# Substitutions in a minibinder against a DUF4325 domain-containing protein

A threonine at the start of a helix marks the site on our target, a DUF4325 domain-containing protein from Companilactobacillus. A residue in that position can offer a partner its hydroxyl, its methyl group and an unpaired backbone amide. All structures and outcomes here are computed predictions, not laboratory measurements.

Target sequence: MKKIVIQKVINNSLAVNTEQGKMVFTVINEALNHGEKITIDFTGLSTITTAFLNLSIGRLYQMNTQEELKERINVDLSTLSLYQQEKLQRVIDNVKVKIDDEKLNEG

Starting binder, 88 residues: SSPRERREQELANRMLPLKLADSKDLQAALAKVQAQLAAGEGDPQELRNKIKLLKNAMTPTAYEAIPLAPNNPPARQEMRRVLESLKQ

Co-folded model of the target and the binder:
């Protein structure tokens, strides 16, 4: 089990932009490609935006099934406030809506 | 309005709550860091860097949407390569 501490990956307590999100996604994706099970740790972050979460976590749900991610990825919810947990859930839900819209695009 | 404009409006409506949440969180963080800098708390260079980061994140063009590709072939090909290497 590999622990990925986002604050250490981005060297910042502010996780607020897409470049930071891409950095975190790359680390997670490399670990998954090596067959590792991982824990995502949000300790040390003071601000987390949906822009960051879309590119770091939401992108994983676009590329994988939720069942596959549950077997490989543990999000340490104890490192997130309830507000941040809700924000993360909204990001994941938004990925599902965008996939449905693409399927319904017939124009 | 055109069908394209209606689709753009629908997508904008779905994204609005996320953009509003980000805007509020960024404004609060900026105010806090600015207050820390004004109070002489912490490392002033780090605080100025955080202010720059926050202001850049507040621009409307800083938000990047997740690509709408239900199958992402490069990521699936990479996973297949890893699985093949483990068979040896």
């Amino acid at each position: 089990m590999k622990k990925i501490v986002i604050q250490k990956v981005i060297n910042n307590s502010l996780a607020v932009n897409t470049e930071q999100g891409k950095m975190v996604f790359t680390v997670i994706n490399e670990a998954l490609n090596h067959g590792e099970k991982i824990t995502i740790d949000f300790t040390g972050l003071s601000t987390i935006t949906t822009a960051f979460l879309n590119l770091s976590i939401g992108r994983l749900y676009q590329m994988n099934t939720q069942e596959e991610l549950k077997e490989r990825i543990n999000v340490d919810l104890s490192t997130l406030s309830l507000y941040q947990q809700e924000k993360l859930q909204r990001v994941i839900d938004n990925v599902k809506v965008k996939i449905d819209d693409e399927k319904l695009n017939e124009g | 309005s055109s069908p394209r404009e209606r689709r753009e409006q629908e997508l904008a409506n779905r994204m609005l709550p996320l953009k509003l949440a980000d805007s509020k969180d960024l404004q609060a963080a900026l105010a806090k860091v600015q207050a820390q800098l004004a109070a002489g708390e912490g490392d002033p260079q780090e605080l100025r860097n955080k202010i720059k980061l926050l202001k850049n994140a507040m621009t409307p063009t800083a938000y990047e949407a997740i690509p709408l590709a239900p199958n992402n072939p490069p990521a699936r090909q990479e996973m297949r390569r890893v699985l093949e290497s483990l068979k040896q």

That threonine is target T50. Binder helix 1 runs across it, placing D22 against it and D25 by target Y83 and K87. Binder helix 2 covers a target loop bearing L14 and V16. Each mutant is built from and compared with the best design so far, called the reference.

## D22→S, A57→K and A62→V

This change is predicted to hurt binding severely, and the starting design remains the reference. Binder D22, in helix 1, hydrogen-bonds to target T50 and to the backbone of T50 and A51. A carboxylate suits the start of a helix, whereas serine is shorter and uncharged.

In binder helix 2, A57→K puts a long, charged side chain where alanine meets target V16, and A62→V enlarges a residue that only grazes target T18. The mutant cannot be placed reliably on the target. Either of the first two substitutions is a plausible cause.

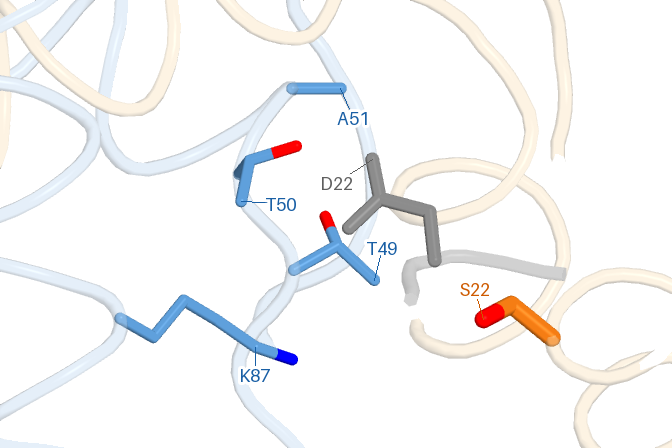
D22→S laid onto the reference pose near target T49, T50, A51 and K87, with the old side chain gray, the new one orange and target residues blue. Throughout, dashed lines are the polar contacts of just the one model drawn; only those that persist from model to model count as bonds in the text.

## L54→F, A69→W and E78→D

Against the reference, this mutant's predicted binding is judged far worse. In binder helix 2, F54 keeps leucine's contact with target L14 and also reaches T47. Binder W69, in a loop, rests against target Q62, which alanine only brushes. Position 78, in helix 3, stays out of the interface.

Despite the added contacts, the binder shifts and its K50 loses a hydrogen bond to target S13. The larger rings may fit only by displacing the binder.

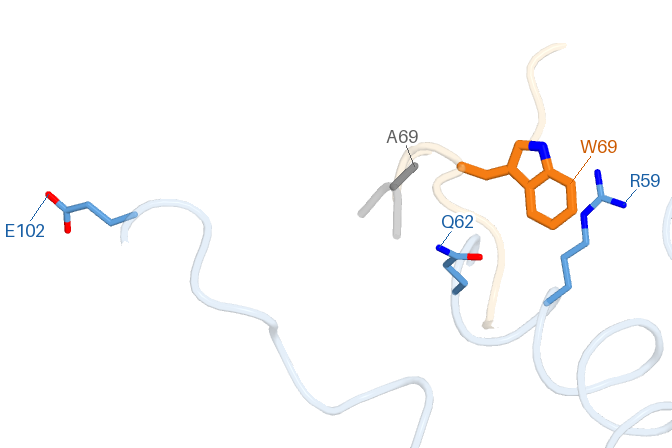
A69→W with target R59, Q62 and E102.

## L18→H, K50→Y and N72→Y

For modelled binding, the result is a loss relative to the reference. Binder H18, in helix 1, lies against target T50 and R90 as leucine does. In helix 2, Y50 touches target N12 and L14 but lacks lysine's hydrogen bond to S13. Loop position 72 makes no lasting contact in either form.

The binder moves, bringing its P67 against target N54. The missing hydrogen bond may contribute to the loss, as may the greater polarity of histidine.

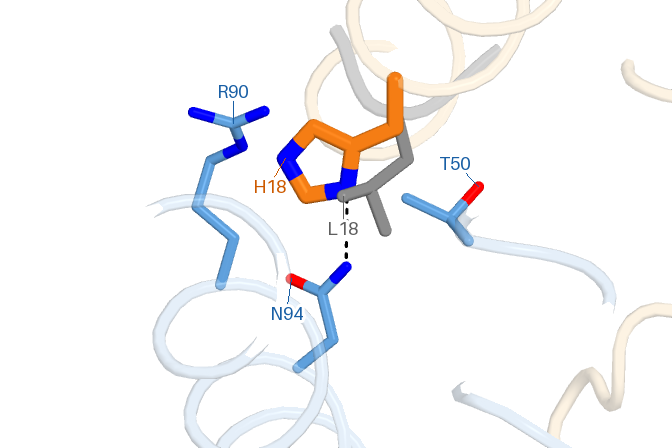
L18→H with target T50, R90 and N94.

## E64→W

This substitution is predicted to be neutral for binding and is not kept. Binder E64, in helix 2, leans on target T18. With tryptophan the pose shifts and the ring finds no steady partner, so the original contact appears dispensable.

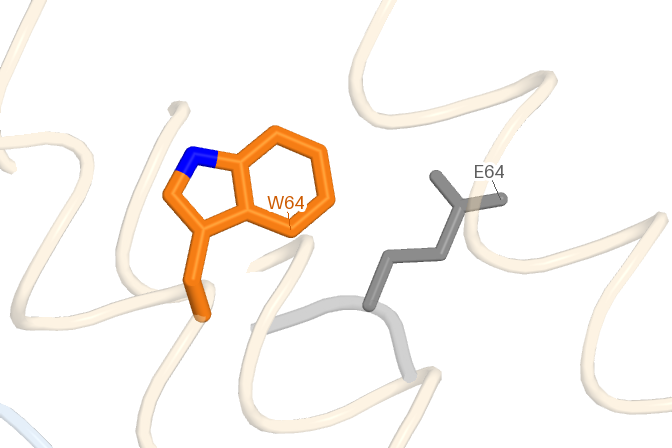
E64→W with the old binder laid onto the new pose and no target residue near enough to draw.

## L18→Q

Set beside the reference, this mutant is judged equivalent in predicted binding. Binder Q18 still touches target T50 but lets go of R90 as the pose adjusts. Glutamine's methylene groups may replace enough of leucine's surface. Polarity alone is evidently tolerated here, though L18 stays.

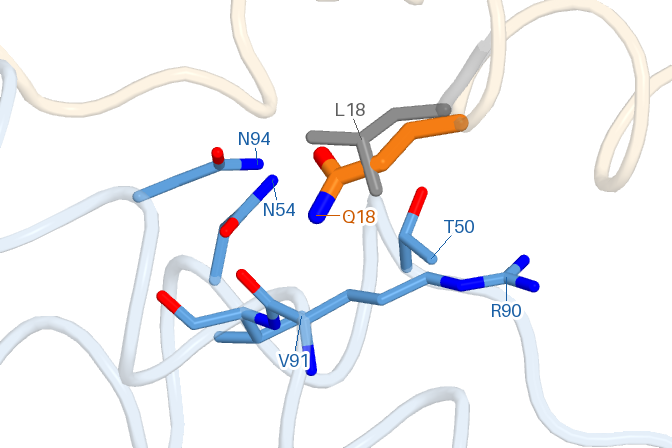
L18→Q with target T50, N54, R90, V91 and N94.

## R76→Q

In computed binding, the result is parity with the reference. Binder R76, in helix 3, only skims target M63, and glutamine makes no lasting contact. There seems to be little to lose at this position.

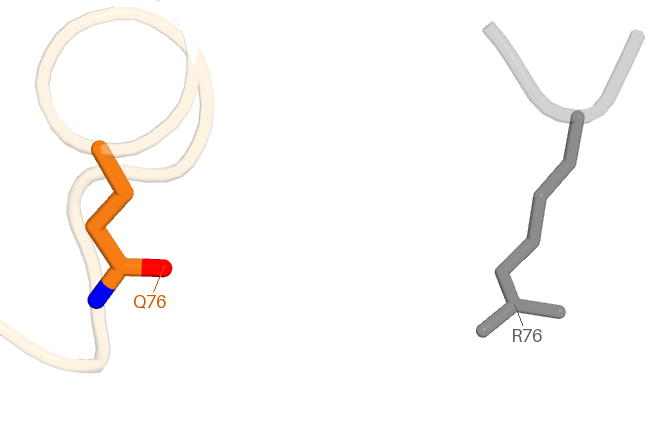
R76→Q with the old binder laid onto the new pose and no target residue within drawing range.

## A62→G

This change is expected to leave binding about the same. Removing the methyl group from binder A62 ends a faint contact with target T18. Glycine generally makes a helix more flexible, but no cost shows here. The starting design remains the reference.

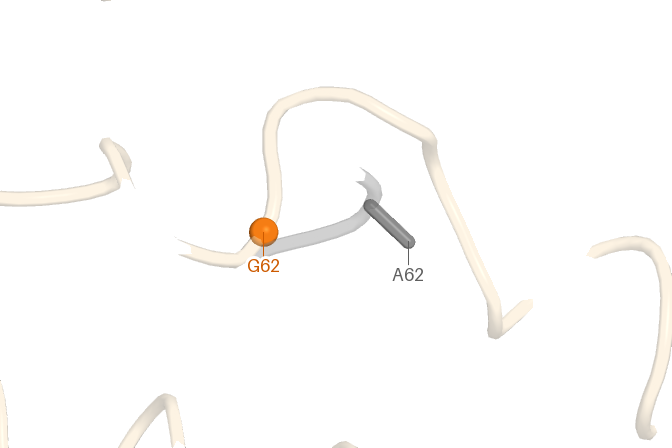
A62→G with the old binder laid onto the new pose and no target residue close enough to show.

## L53→R, Y63→V and E64→Q

Compared with the reference, this mutant is predicted to bind worse. All three substitutions lie in binder helix 2. R53 retains leucine's contacts with target L14 and V16 and adds N12, while V63 loses target A51 and Q64 loses target T18.

The pose shifts, and binder K50 again loses its hydrogen bond to target S13. A charge beside the hydrophobic L14 and V16 may be unfavorable, but its effect cannot be separated from the others.

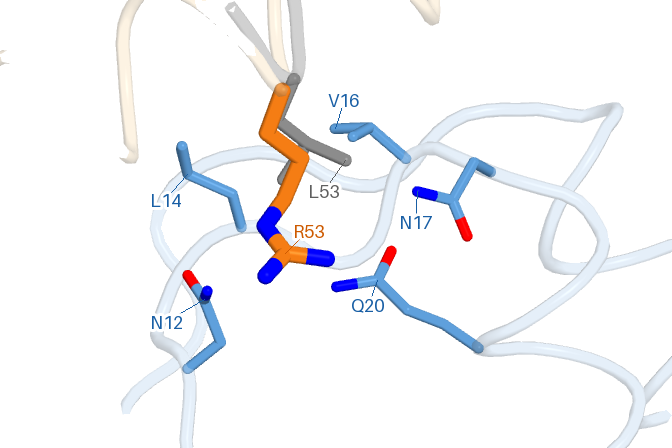
L53→R with target N12, L14, V16, N17 and Q20.

## R14→Y, Y63→F and L68→A

Modelled binding comes out level with the reference, which is retained. In binder helix 1, R14 touches target V97, whereas Y14, in a shifted pose, lies against target R90 and forms a backbone hydrogen bond with it.

In helix 2, F63 loses target A51, and A68 trades leucine's contact with target K98 for a glancing one with Q62. Either this end of helix 2 contributes little, or the new tyrosine compensates.

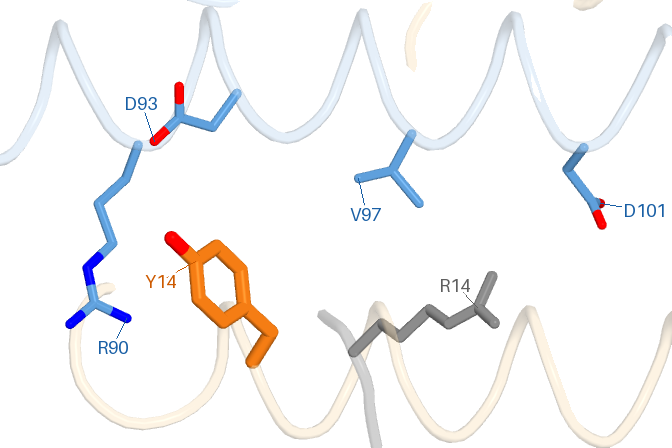
R14→Y with target R90, D93, V97 and D101.

## R14→K, L18→K and K50→Q

This change is predicted to hurt binding. The binder moves, with K14 losing target V97 and K18 losing target T50 and R90. Binder Q50 stays against target L14 without the hydrogen bond to S13.

Since glutamine is tolerated at position 18, lysine's positive charge near target R90 is a reasonable suspect. The other lost contacts could matter too.

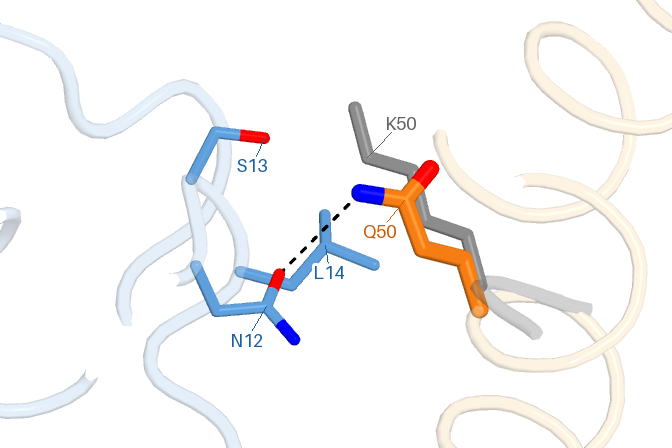
K50→Q with target N12, S13 and L14.

## L11→Y, A62→H and P67→A

Against the reference, this mutant's predicted binding is judged far better, and it becomes the new reference with all three substitutions. Beforehand, binder L11 in helix 1 grazes target D101. In helix 2, A62 grazes target T18 and the backbone of P67 hydrogen-bonds to target Q62. Afterwards the pose differs, and none of the new residues holds a steady contact.

Their contacts therefore do not explain the gain. Proline restricts the backbone and lacks an amide hydrogen, so alanine might let helix 2 settle differently, but this mutant does not isolate that effect.

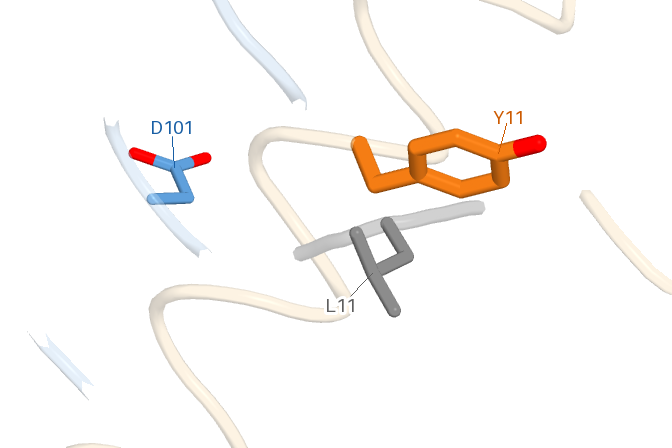
L11→Y with target D101.

## L18→E, D25→E and L54→W

For computed binding, the result is a large loss relative to the new reference, and no dependable pose emerges. In the reference, binder D25 in helix 1 rests against target Y83, hydrogen-bonds to it and forms a salt bridge with K87. Glutamate keeps the charge, but its extra length may spoil that geometry.

Binder E18 also puts a charge where leucine covers target T50 and R90, and W54 adds bulk by target L14. Both aromatic replacements of L54 accompany large losses, which suggests limited room without proving it.

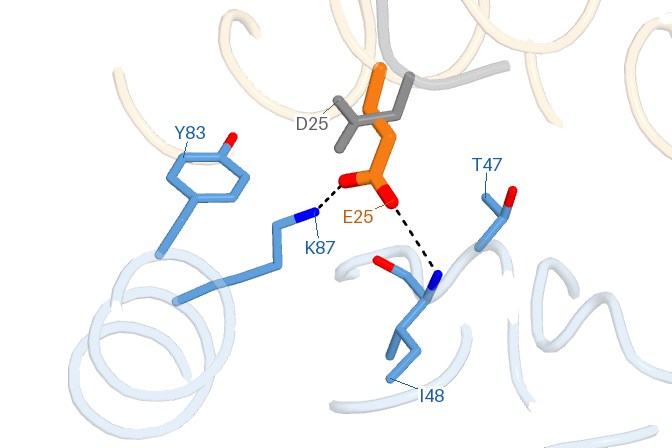
D25→E with target T47, I48, Y83 and K87.

## R14→H, M15→D and D22→I

This helix 1 change is expected to hurt binding badly, and the binder has no convincing placement. In the reference, binder R14 touches target V97 and pairs with D101, while binder M15 lies against target N94. Binder D22 hydrogen-bonds to target T50 and now also forms a salt bridge with K87.

An isoleucine side chain can make neither of those polar interactions. That is a likely cause, although all three positions change chemistry.

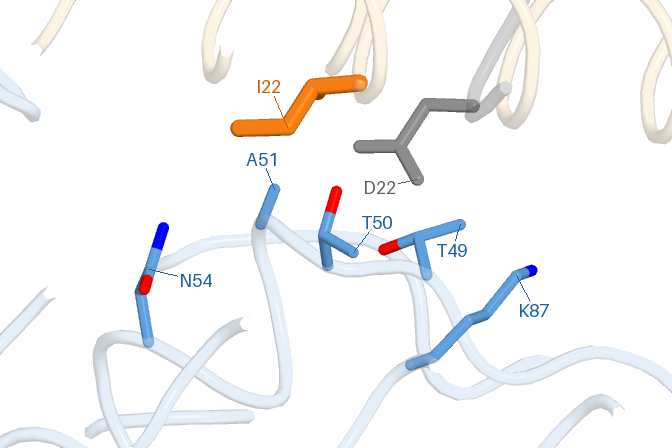
D22→I with target T49, T50, A51, N54 and K87.

## S85→E

Beside the reference, this mutant is judged equivalent in modelled binding and is not carried forward. Binder position 85, in helix 3, has no stable target contact as either residue. Elsewhere, binder R14 gains a hydrogen bond to target N94, with no evident benefit.

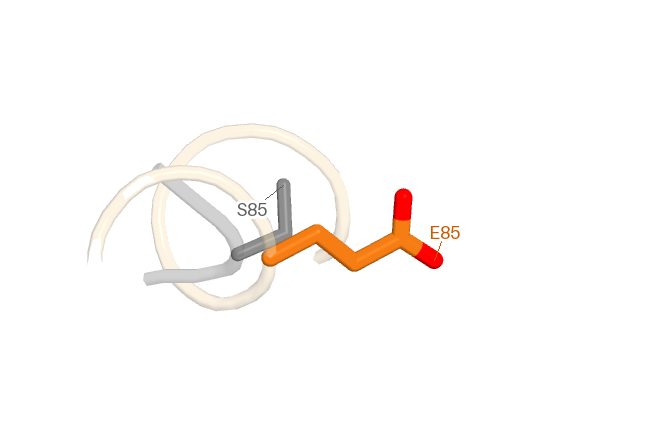
S85→E, with no target residue near enough to draw.

## R14→E, D25→S and L53→I

Predicted binding is on a par with the reference, which stands. Binder E14 gives up target V97 and D101 for a salt bridge with R90 and contact with N94, which binder Y11 now also meets. Binder S25 loses aspartate's bonds to target Y83 and K87, and I53 only brushes the target loop around L14 and V16.

The new salt bridge may offset these losses. In this combination, at least, D25 is replaceable.

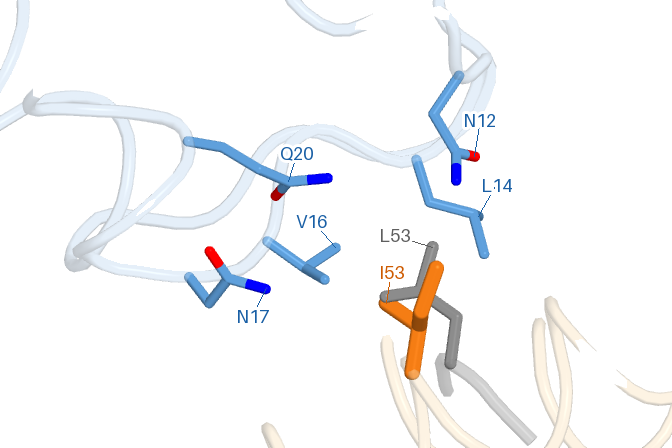
L53→I with target N12, L14, V16, N17 and Q20.

## R14→S, P17→Q and D22→Q

This helix 1 change is predicted to weaken binding greatly. Binder Q22 hydrogen-bonds to target T50 and the backbone of T50 and A51, but cannot form the salt bridge with K87. Binder S14 loses target V97 and D101, Q17 loses proline's faint contact with target R90, and binder M15 parts from target N94.

Hydrogen bonds at T50 are thus not sufficient. The charge of D22 may be important, although the salt bridge from R14 disappears at the same time.

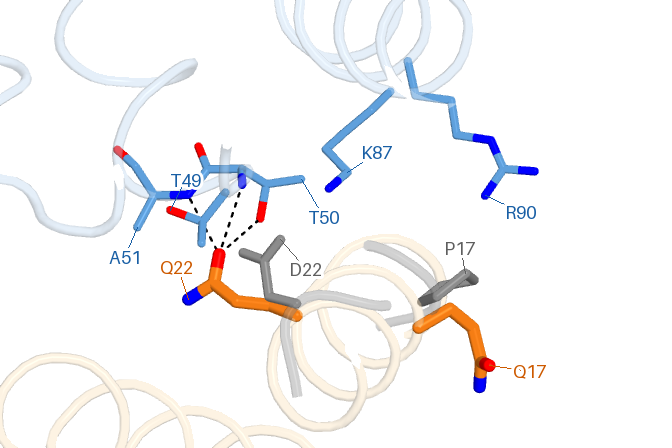
D22→Q and P17→Q with target T49, T50, A51, K87 and R90.

## H62→A

Compared with the reference, this mutant is predicted to bind better, and it becomes the reference. The substitution restores the original alanine in binder helix 2, so histidine is not needed for the earlier gain.

Neither residue steadily touches the target. Binder R14 gains a hydrogen bond to target N94, but that also happens with the neutral S85→E. The contacts leave this result unexplained, though alanine's strong preference for helices may contribute.

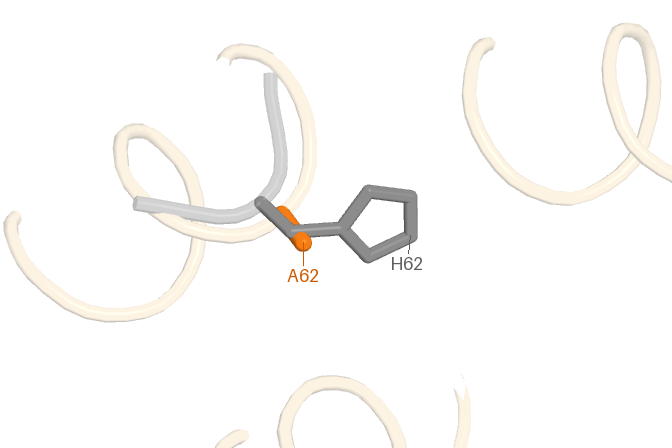
H62→A, with no target residue close enough to show.

## Y11→L, S23→M and K55→R

In modelled binding, the result is parity, and the reference is unchanged. Binder L11 skims target D101 where tyrosine skims N94. Positions 23 in helix 1 and 55 in helix 2 make no lasting contacts before or after. Binder R7 gains a salt bridge with target D101, while binder M15 loses target N94.

Of the three substitutions adopted together, only P67→A survives in this mutant. That points indirectly to it as the source of the large gain.

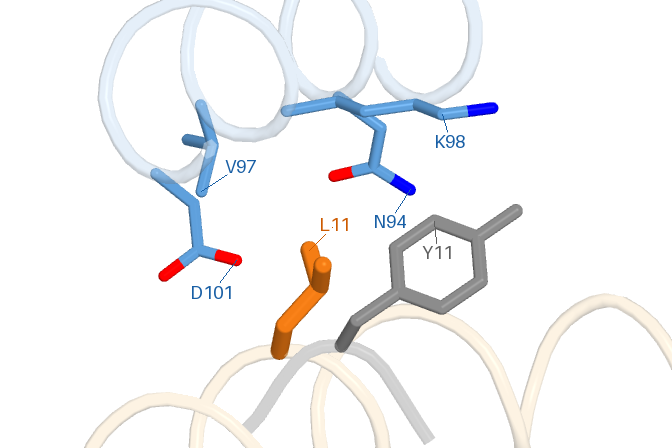
Y11→L with target N94, V97, K98 and D101.

## M15→N, K19→M and L26→R

This helix 1 change is computed to be neutral for binding and is not kept. Binder N15 hydrogen-bonds to target N94, which methionine simply touches, while M19 loses lysine's hydrogen bond to target T50. Binder R26 stays against target T49 and exchanges leucine's hydrophobic contact with V16 for a hydrogen bond to its backbone.

As the pose shifts, binder R14 pairs with target D101 and binder D22 bonds to the backbone of target A51. However, binder E10 approaches the like-charged D101, and binder L53 and A57 lose target L14 and V16, respectively. The gains and losses appear to cancel.

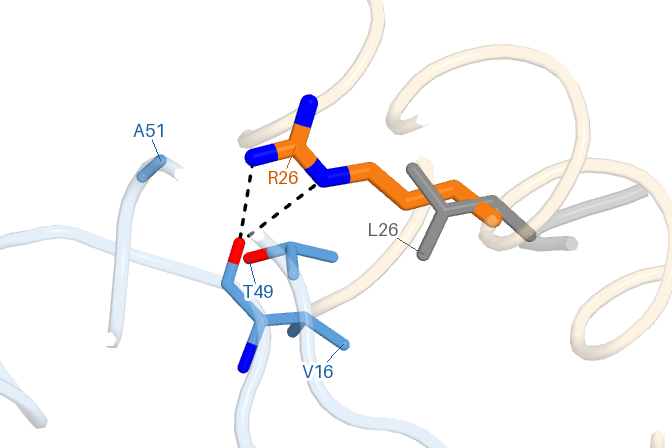
L26→R with target V16, T49 and A51.

## The resulting design and what the target wants

The best design is the one produced by H62→A. It differs from the start only by L11→Y and P67→A, yet its predicted binding is far better and its interface is modelled with confidence.

Final binder: SSPRERREQEYANRMLPLKLADSKDLQAALAKVQAQLAAGEGDPQELRNKIKLLKNAMTPTAYEAIALAPNNPPARQEMRRVLESLKQ

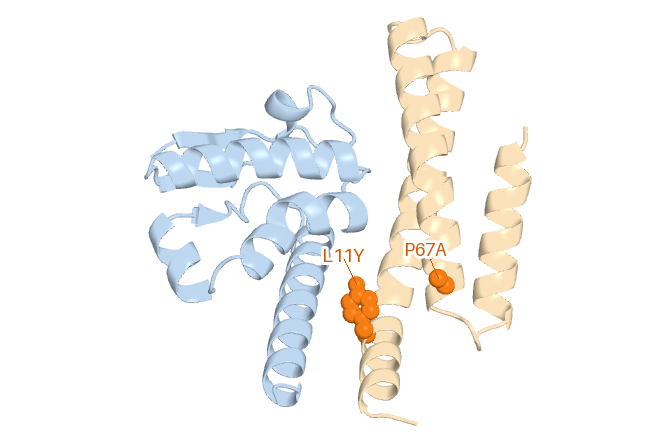
The whole final complex, with the target pale blue, the binder pale orange and side chains that differ from the start as orange spheres.

The predictions favor a short, acidic side chain at binder position 22, hydrogen-bonded to target T50 and paired with K87. Every mutant replacing D22 fares far worse, though each carries other substitutions. Around it, binder L18 covers target T50 and R90, binder K19 bonds to T50, and binder D25 engages target Y83 and K87. Each of these three can be replaced in at least one setting. Binder R7, R14 and M15 extend the interface along target N94, V97, D101 and N105, with position 14 accepting varied chemistry.

The predictions also favor modest hydrophobic side chains over target L14 and V16, supplied by binder L26, L53, L54 and A57, with K50 alongside. Loss of the hydrogen bond from K50 to target S13 accompanies several poorer mutants, but the final design lacks it too, so it does not appear essential.

Away from direct contact, the predictions favor alanine over histidine at binder position 62, and probably alanine over proline at 67. On the less certain evidence of combined substitutions, they argue against replacing D22, putting large rings at 54, or introducing charge at 18, 53 or 57.